Scientist: The surface this binder covers on FabZ, the bacterial 3-hydroxyacyl-[acyl-carrier-protein] dehydratase, centers on a stretch of strand, with hydrophobic side chains alongside it and basic ones at one end.

The target sequence is MTVETAVLQSADIMKILETLPHRYPFLMVDRIVEIDGDRSAIGIKNVTANEPHFLGHFPNAPVMPGVLIIEGMAQTAGAICCMSMGGGVPQLVYFMTIDNAKFRKPVLPGDRLEYHVTKVKQRGNIWRFDCVAKVDEAKVAEATVSAMLVPREPS

The starting minibinder, 90 residues long, is GKSLKEKAEERFRELIKEANKKHGKNYKLSDFDLSVSASKDIDEDGEPYYSVSVVALPKKIDEEDLPYHSEMIMELFLFVNYEAIEELSQ

Modelled complex:
């Protein structure tokens, strides 16, 4: 008797662009892997020196702003929630809370940033995710975020 | 000197004024549940880190206003995070 193991989904950049309304320079995730429905996933961002926020943050000492790490966590969580709903209508993600955001190590150009997101609670279109950002298996940041998904109304 | 909470309240009042002017609204600070905190702590491996929590929720959610209220929360988070780093790094 063979037990079949479910293969977790992934989403490349084209699928992400179909799912989220975010665009350059505010799109903070390149790929999503290990997607388990709307329950958990890992978002991946390749951090590069050419990103516009490094112009001002900081001259001679580029460090990814903590708020953008939080944004990437939320985009990853929002994307898997949208995909689990069957797609078709992009969902706008509106932050409601950012709790216990912890910043442990700087994220630098050259880092492969991972957003590990796990759903904690959902009530209708309001969700709450525990998120851990990692670089080279080390925790660099953490946060619990809650947000509301609102469908973009047809024109 | 002003506390982090006082600085955050001042910043959020500025954000409210800007949003009111831009969107034709009359929100006041009392229309929001505002809570901010920050600390420098040590993890289980003895490594330092800092923690930030920001809540700036309208007491009544109006979907028309939600997009810019969400932006205000993120702007306040950015401000608090930078102020906390400055205070906790000294």
């Amino acid at each position: 008797m063979t037990v079949e193991t479910a293969v977790l989904q992934s989403a490349d950049i084209m699928k992400i662009l179909e799912t989220l309304p975010h665009r350059y320079p505010f799109l903070m995730v390149d790929r999503i892997v290990e997607i388990d429905g709307d329950r958990s996933a890992i978002g991946i961002k390749n951090v590069t020196a050419n990103e516009p926020h490094f112009l001002g943050h900081f001259p001679n000492a580029p460090v990814m702003p903590g708020v953008l790490i939080i944004e990437g966590m939320a985009q990853t969580a929002g994307a898997i929630c949208c995909m689990s709903m069957g797609g078709g209508v992009p969902q706008l993600v509106y932050f409601m809370t950012i709790d216990n955001a912890k910043f442990r190590k700087p994220v630098l150009p050259g880092d492969r940033l991972e957003y590990h997101v796990t759903k904690v609670k959902q009530r209708g279109n309001i969700w709450r995710f525990d998120c851990v950002a990692k670089v080279d298996e080390a925790k660099v940041a953490e946060a619990t975020v809650s947000a509301m998904l609102v469908p973009r109304e047809p024109s | 000197g002003k506390s982090l909470k006082e600085k955050a309240e001042e910043r959020f009042r500025e954000l409210i004024k800007e949003a009111n002017k831009k969107h034709g609204k009359n929100y006041k600070l009392s229309d929001f549940d505002l809570s901010v905190s920050a600390s420098k702590d040590i993890d289980e491996d003895g490594e330092p880190y800092y923690s930030v929590s920001v809540v700036a929720l309208p007491k009544k959610i109006d979907e028309e206003d939600l997009p810019y209220h969400s932006e205000m929360i993120m702007e306040l988070f950015l401000f608090v995070n930078y102020e906390a780093i400055e205070e906790l790094s000294q």

How do they fit together?

Colleague: All the structures and binding effects here are computed predictions, not experimental observations. The binder's second strand pairs with the target's backbone between Ile98 and Phe103, while its second helix covers the neighboring hydrophobic patch. Each step makes a substitution in the template, meaning the best design so far, and is compared with it.

Scientist: What does Ser53 to Gln do in the binder's second strand?

Colleague: It is predicted to leave binding about the same. Serine hydrogen-bonds to the backbone of the target's Asn100, whereas glutamine bonds to Asp99. One polar contact replaces another, apparently an even trade.

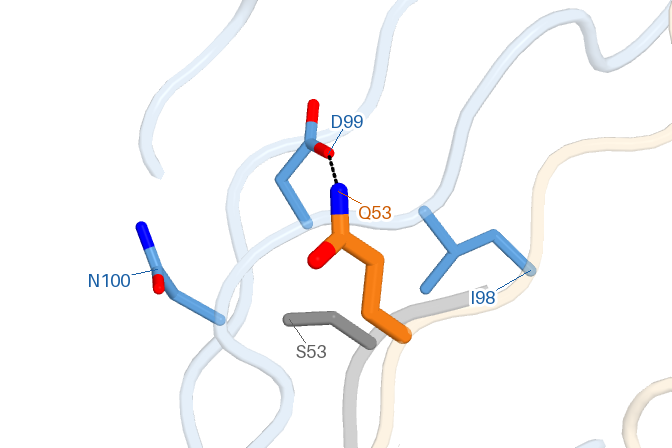
Ser53 to Gln, with the old side chain in gray, the new one in orange, and target residues Ile98, Asp99 and Asn100 in blue. Only one of the repeated predictions is pictured each time, with dashes for its possible hydrogen bonds; the discussion ignores those that don't recur across predictions.

Scientist: And Met74 to Ser, in the second helix?

Colleague: Little change in affinity is expected. Methionine rests against the target's Val67, Phe95 and Ile98, while serine only grazes the first two. The contacts don't explain why losing that packing costs so little.

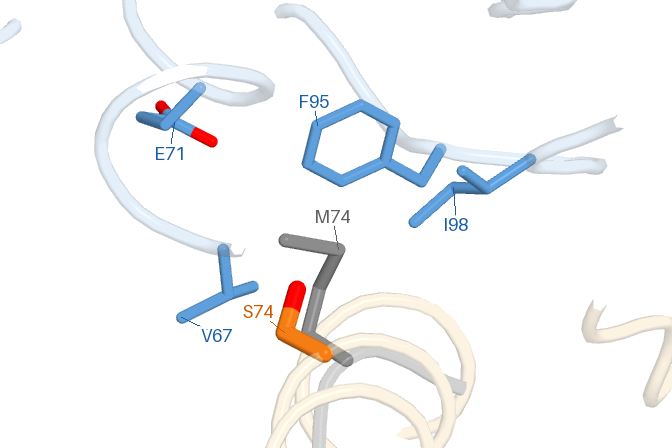
Met74 to Ser, with target residues Val67, Glu71, Phe95 and Ile98.

Scientist: How does Pro48 to Lys fare in the second strand?

Colleague: It is computed to be neutral. Proline just brushes the target's Arg104, and lysine makes no lasting contact, so there seems to be little to lose.

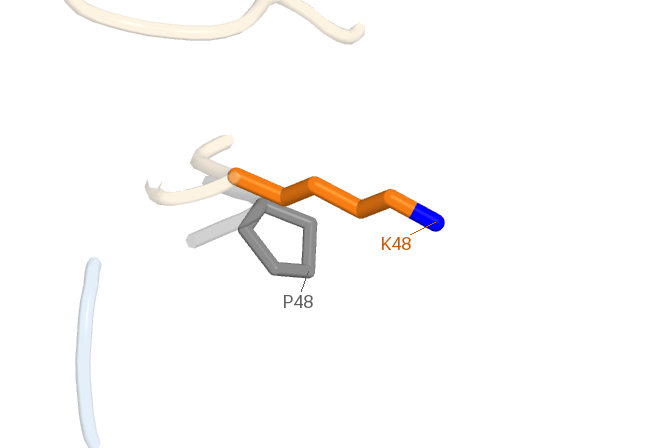
Pro48 to Lys, with no target residue close enough to be drawn.

Scientist: What about Pro48 to Val?

Colleague: Predicted binding again holds level. Valine has the same glancing contact with the target's Arg104 as proline. Together, these variants suggest a tolerant position at the rim of the interface.

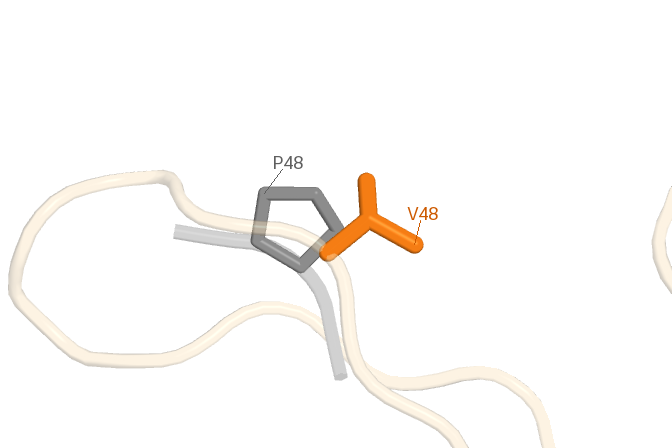
Pro48 to Val, with no target residue near enough to appear.

Scientist: What happens with Ser70 to Val in the binder's second helix?

Colleague: That substitution is predicted to weaken binding. Serine sits against the target's Tyr94 and hydrogen-bonds to the backbone of Phe95. With valine, the binder cannot be placed reliably, so its contacts are unknown. Valine has no hydroxyl for that bond, and its branched side chain may crowd the site. Serine stays.

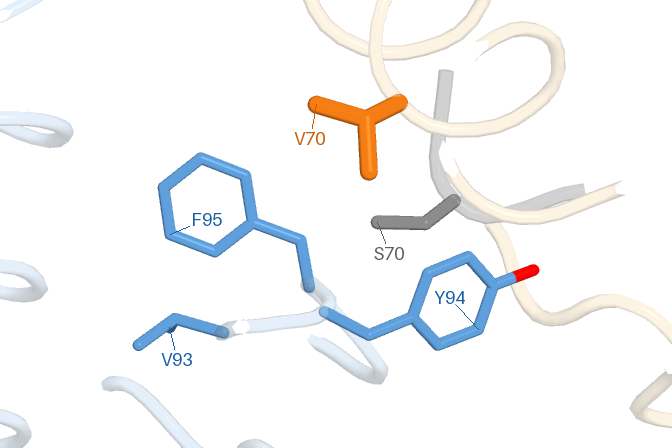
Ser70 to Val, with target residues Val93, Tyr94 and Phe95.

Scientist: And Ile61 to Val, in a binder loop?

Colleague: Affinity is expected to stay much as it is. Isoleucine only skims the target's Met96, and the shorter valine has no stable contact. That light touch probably contributes little.

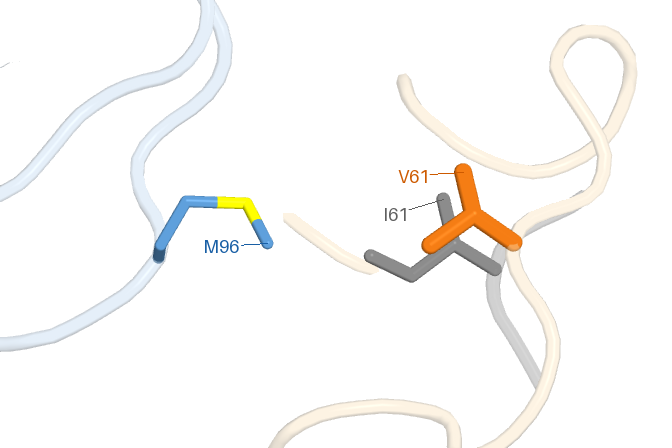
Ile61 to Val, with the target's Met96.

Scientist: What comes of Tyr50 to Met in the second strand?

Colleague: The computed effect is neutral. Tyrosine lies against the target's Phe103, and their backbones share a hydrogen bond. Methionine makes only faint contact with Ala101, Lys102 and Phe103. Why this loosening is tolerated is unclear from the contacts.

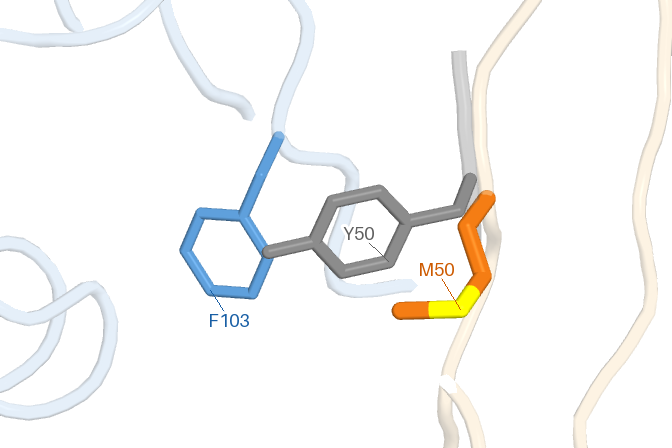
Tyr50 to Met, with the target's Phe103.

Scientist: Farther along that strand, what about Val55 to Leu?

Colleague: No real shift in binding is predicted. Valine hardly reaches the target's Asp99. Leucine settles against the target's Thr97, but the binder's Leu57 loses its own contact with that threonine, so gain and loss may cancel.

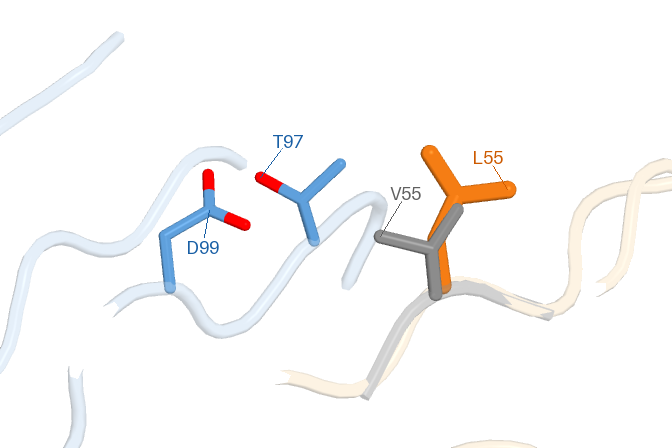
Val55 to Leu, with target residues Thr97 and Asp99.

Scientist: How does Tyr49 to Phe compare, on the same strand?

Colleague: Expected affinity is about equal. Either ring lies against the target's Lys102 and Arg104, which suggests that the tyrosine hydroxyl adds little. The starting design is still the template.

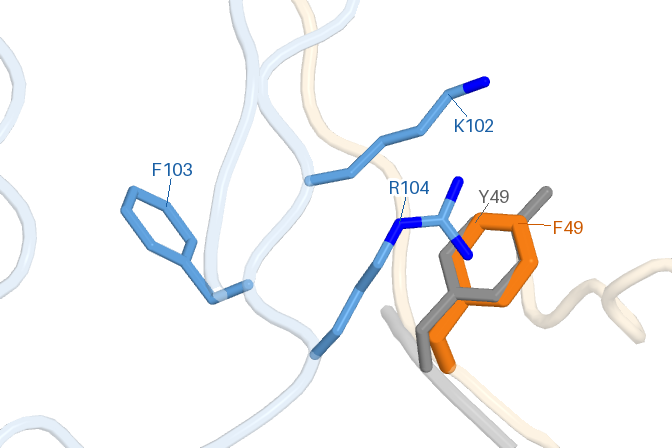
Tyr49 to Phe, with target residues Lys102, Phe103 and Arg104.

Scientist: What does Val55 to Ser do?

Colleague: This step is predicted to strengthen binding, and the variant becomes the template. In place of valine's slight touch on the target's Asp99, serine fits against Thr97. Leucine reaches that residue too, so the contact alone is not the explanation. Perhaps the smaller serine suits this polar spot while leaving room for the binder's Leu57, which keeps its packing there.

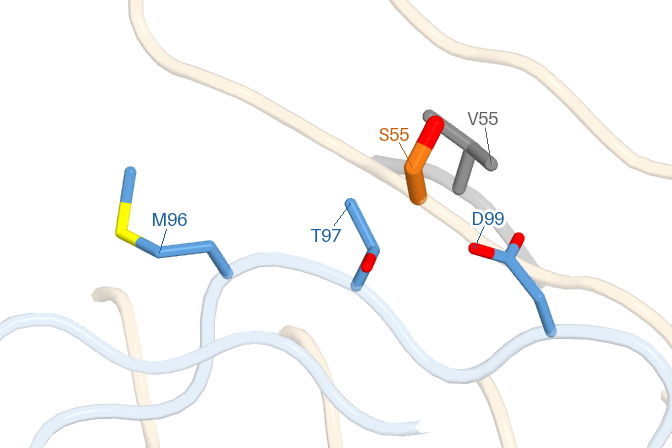
Val55 to Ser, with target residues Met96, Thr97 and Asp99.

Scientist: And Pro67 to Leu, in the second helix?

Colleague: It is expected to reduce affinity, so proline stays. Both residues lean on the target's Tyr94, but contacts change elsewhere. The binder's Pro58 gains packing against the target's Met96, while the binder's Ile61, Ile73 and Met74 lose theirs with Met148, Met96 and Ile98, respectively. Replacing the rigid proline may alter how the helix sits.

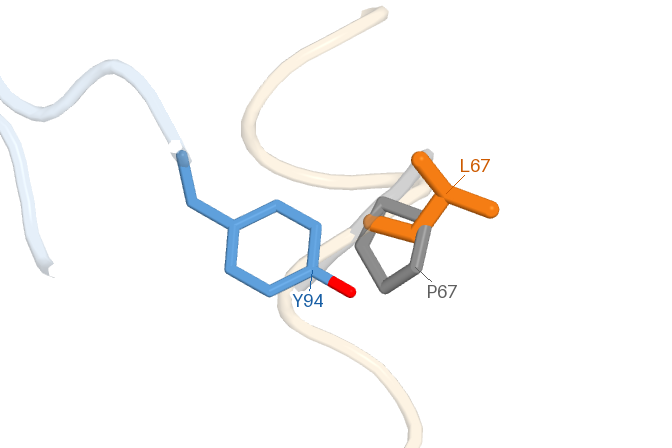
Pro67 to Leu, with the target's Tyr94.

Scientist: What about Glu63 to Asn in that helix?

Colleague: Binding is predicted to be essentially unchanged. Both side chains only graze the target's Val150, so the negative charge seems unimportant here. The template keeps glutamate.

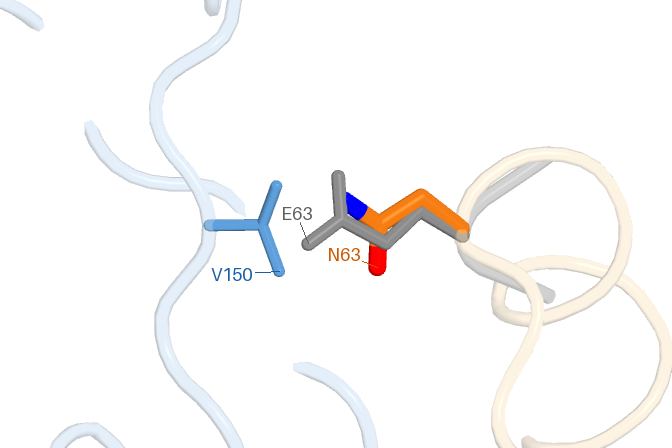
Glu63 to Asn, with the target's Val150.

Scientist: Back in the second strand, how does Val54 to His fare?

Colleague: It is computed to be strongly unfavorable and is not kept. Valine's backbone hydrogen-bonds to that of the target's Ile98, as part of the strand pairing. The histidine variant has no trustworthy modelled arrangement on the target. Valine favors strand geometry, and a larger, more polar ring plausibly disrupts the fit that the pairing needs.

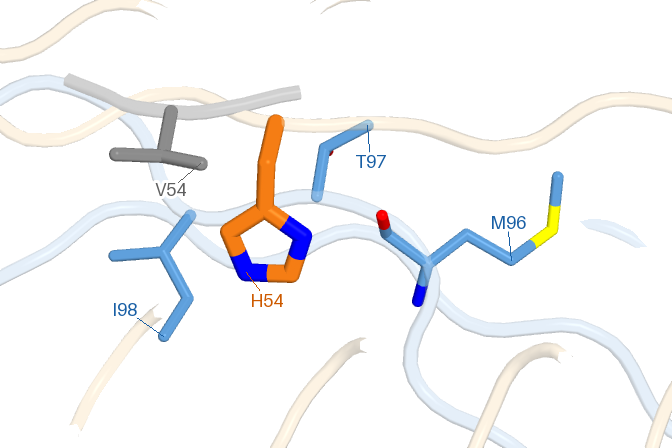
Val54 to His, with target residues Met96, Thr97 and Ile98.

Scientist: What happens with Tyr49 to Glu?

Colleague: The substitution is expected to enhance affinity. Glutamate still lies along the target's Lys102, and it forms salt bridges with both Lys102 and Arg104, where tyrosine offers only packing. Since phenylalanine makes no difference at this position, complementary charge is the likely reason. Glu49 joins Ser55 in the template.

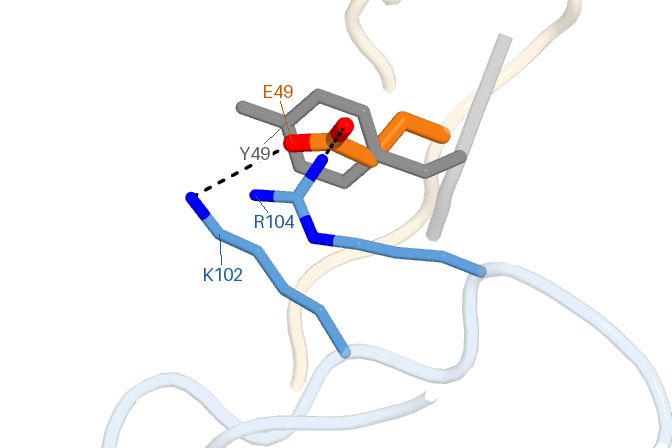
Tyr49 to Glu, with target residues Lys102 and Arg104.

Scientist: And Ile73 to Phe, in the second helix?

Colleague: That is computed to be favorable, and it is carried forward. Isoleucine rests only on the target's Met96, whereas phenylalanine spreads across Phe95, Met96, Thr97 and Ile98. The broad ring probably fills space between the binder's helix and the target's strand that isoleucine leaves open.

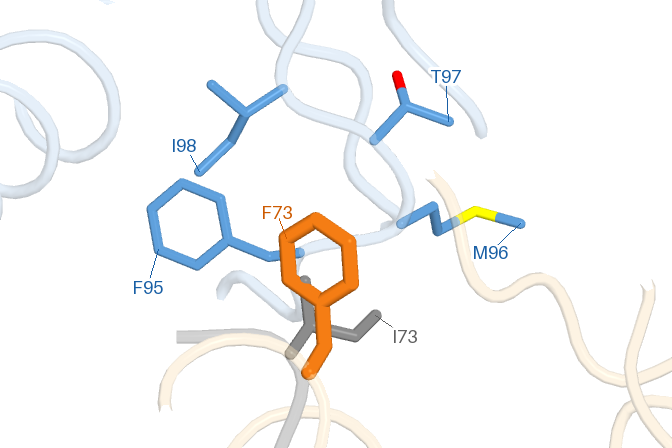
Ile73 to Phe, with target residues Phe95, Met96, Thr97 and Ile98.

Scientist: What does Ser51 to Tyr do in the second strand?

Colleague: It is predicted to weaken binding sharply, so the template keeps serine. Both residues sit against the target's Lys102. Tyrosine adds a hydrogen bond to it, and the binder's Ser53 gains one to the target's Asn100. These gains don't account for the result, though the bulky ring might strain the paired strands.

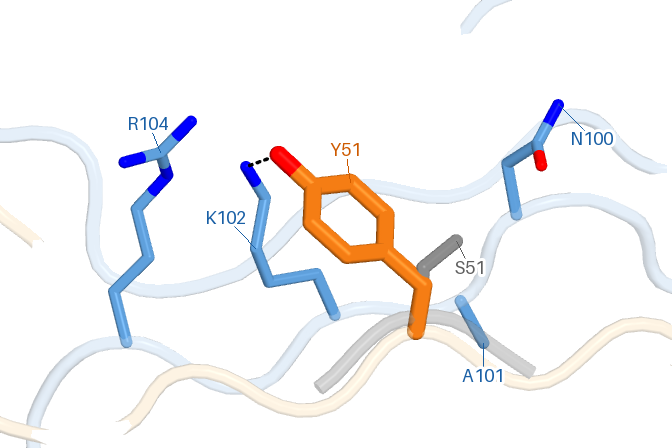
Ser51 to Tyr, with target residues Asn100, Ala101, Lys102 and Arg104.

Scientist: Which design ranks highest overall?

Colleague: The one combining Val55 to Ser, Tyr49 to Glu and Ile73 to Phe. Its predicted binding is far better than the starting design's, and its interface is modelled with confidence.

Its sequence is GKSLKEKAEERFRELIKEANKKHGKNYKLSDFDLSVSASKDIDEDGEPEYSVSVSALPKKIDEEDLPYHSEMFMELFLFVNYEAIEELSQ

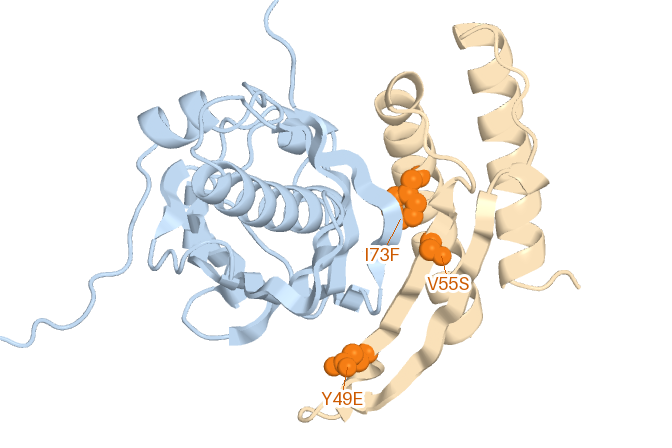
The final complex, with the target in pale blue, the binder in pale orange, and the side chains that differ from the start as orange spheres.

Scientist: So what does this target want from a binder?

Colleague: The predictions favor a strand that pairs with the target's own, with the binder's Val52 bonding to the backbone of Asn100 and Ala101, and its Val54 to that of Ile98. Along the binder's strand, they favor small serines at positions 51 and 55, and an acidic residue at 49 facing the target's Lys102 and Arg104.

On the binder's helix, they favor Pro67 against the target's Tyr94, a small hydrogen-bonding side chain at 70, and an aromatic ring at 73. The binder's Leu57, Leu66 and Phe77 add hydrophobic packing, although no substitution tests them. Binder positions 48, 50, 53, 61, 63 and 74 tolerate the replacements tried.

The predictions argue against bulky rings at binder positions 51 and 54 above all, and also against valine at 70 and leucine at 67. An added contact appears to help only when the surrounding strand pairing and helix packing can accommodate it.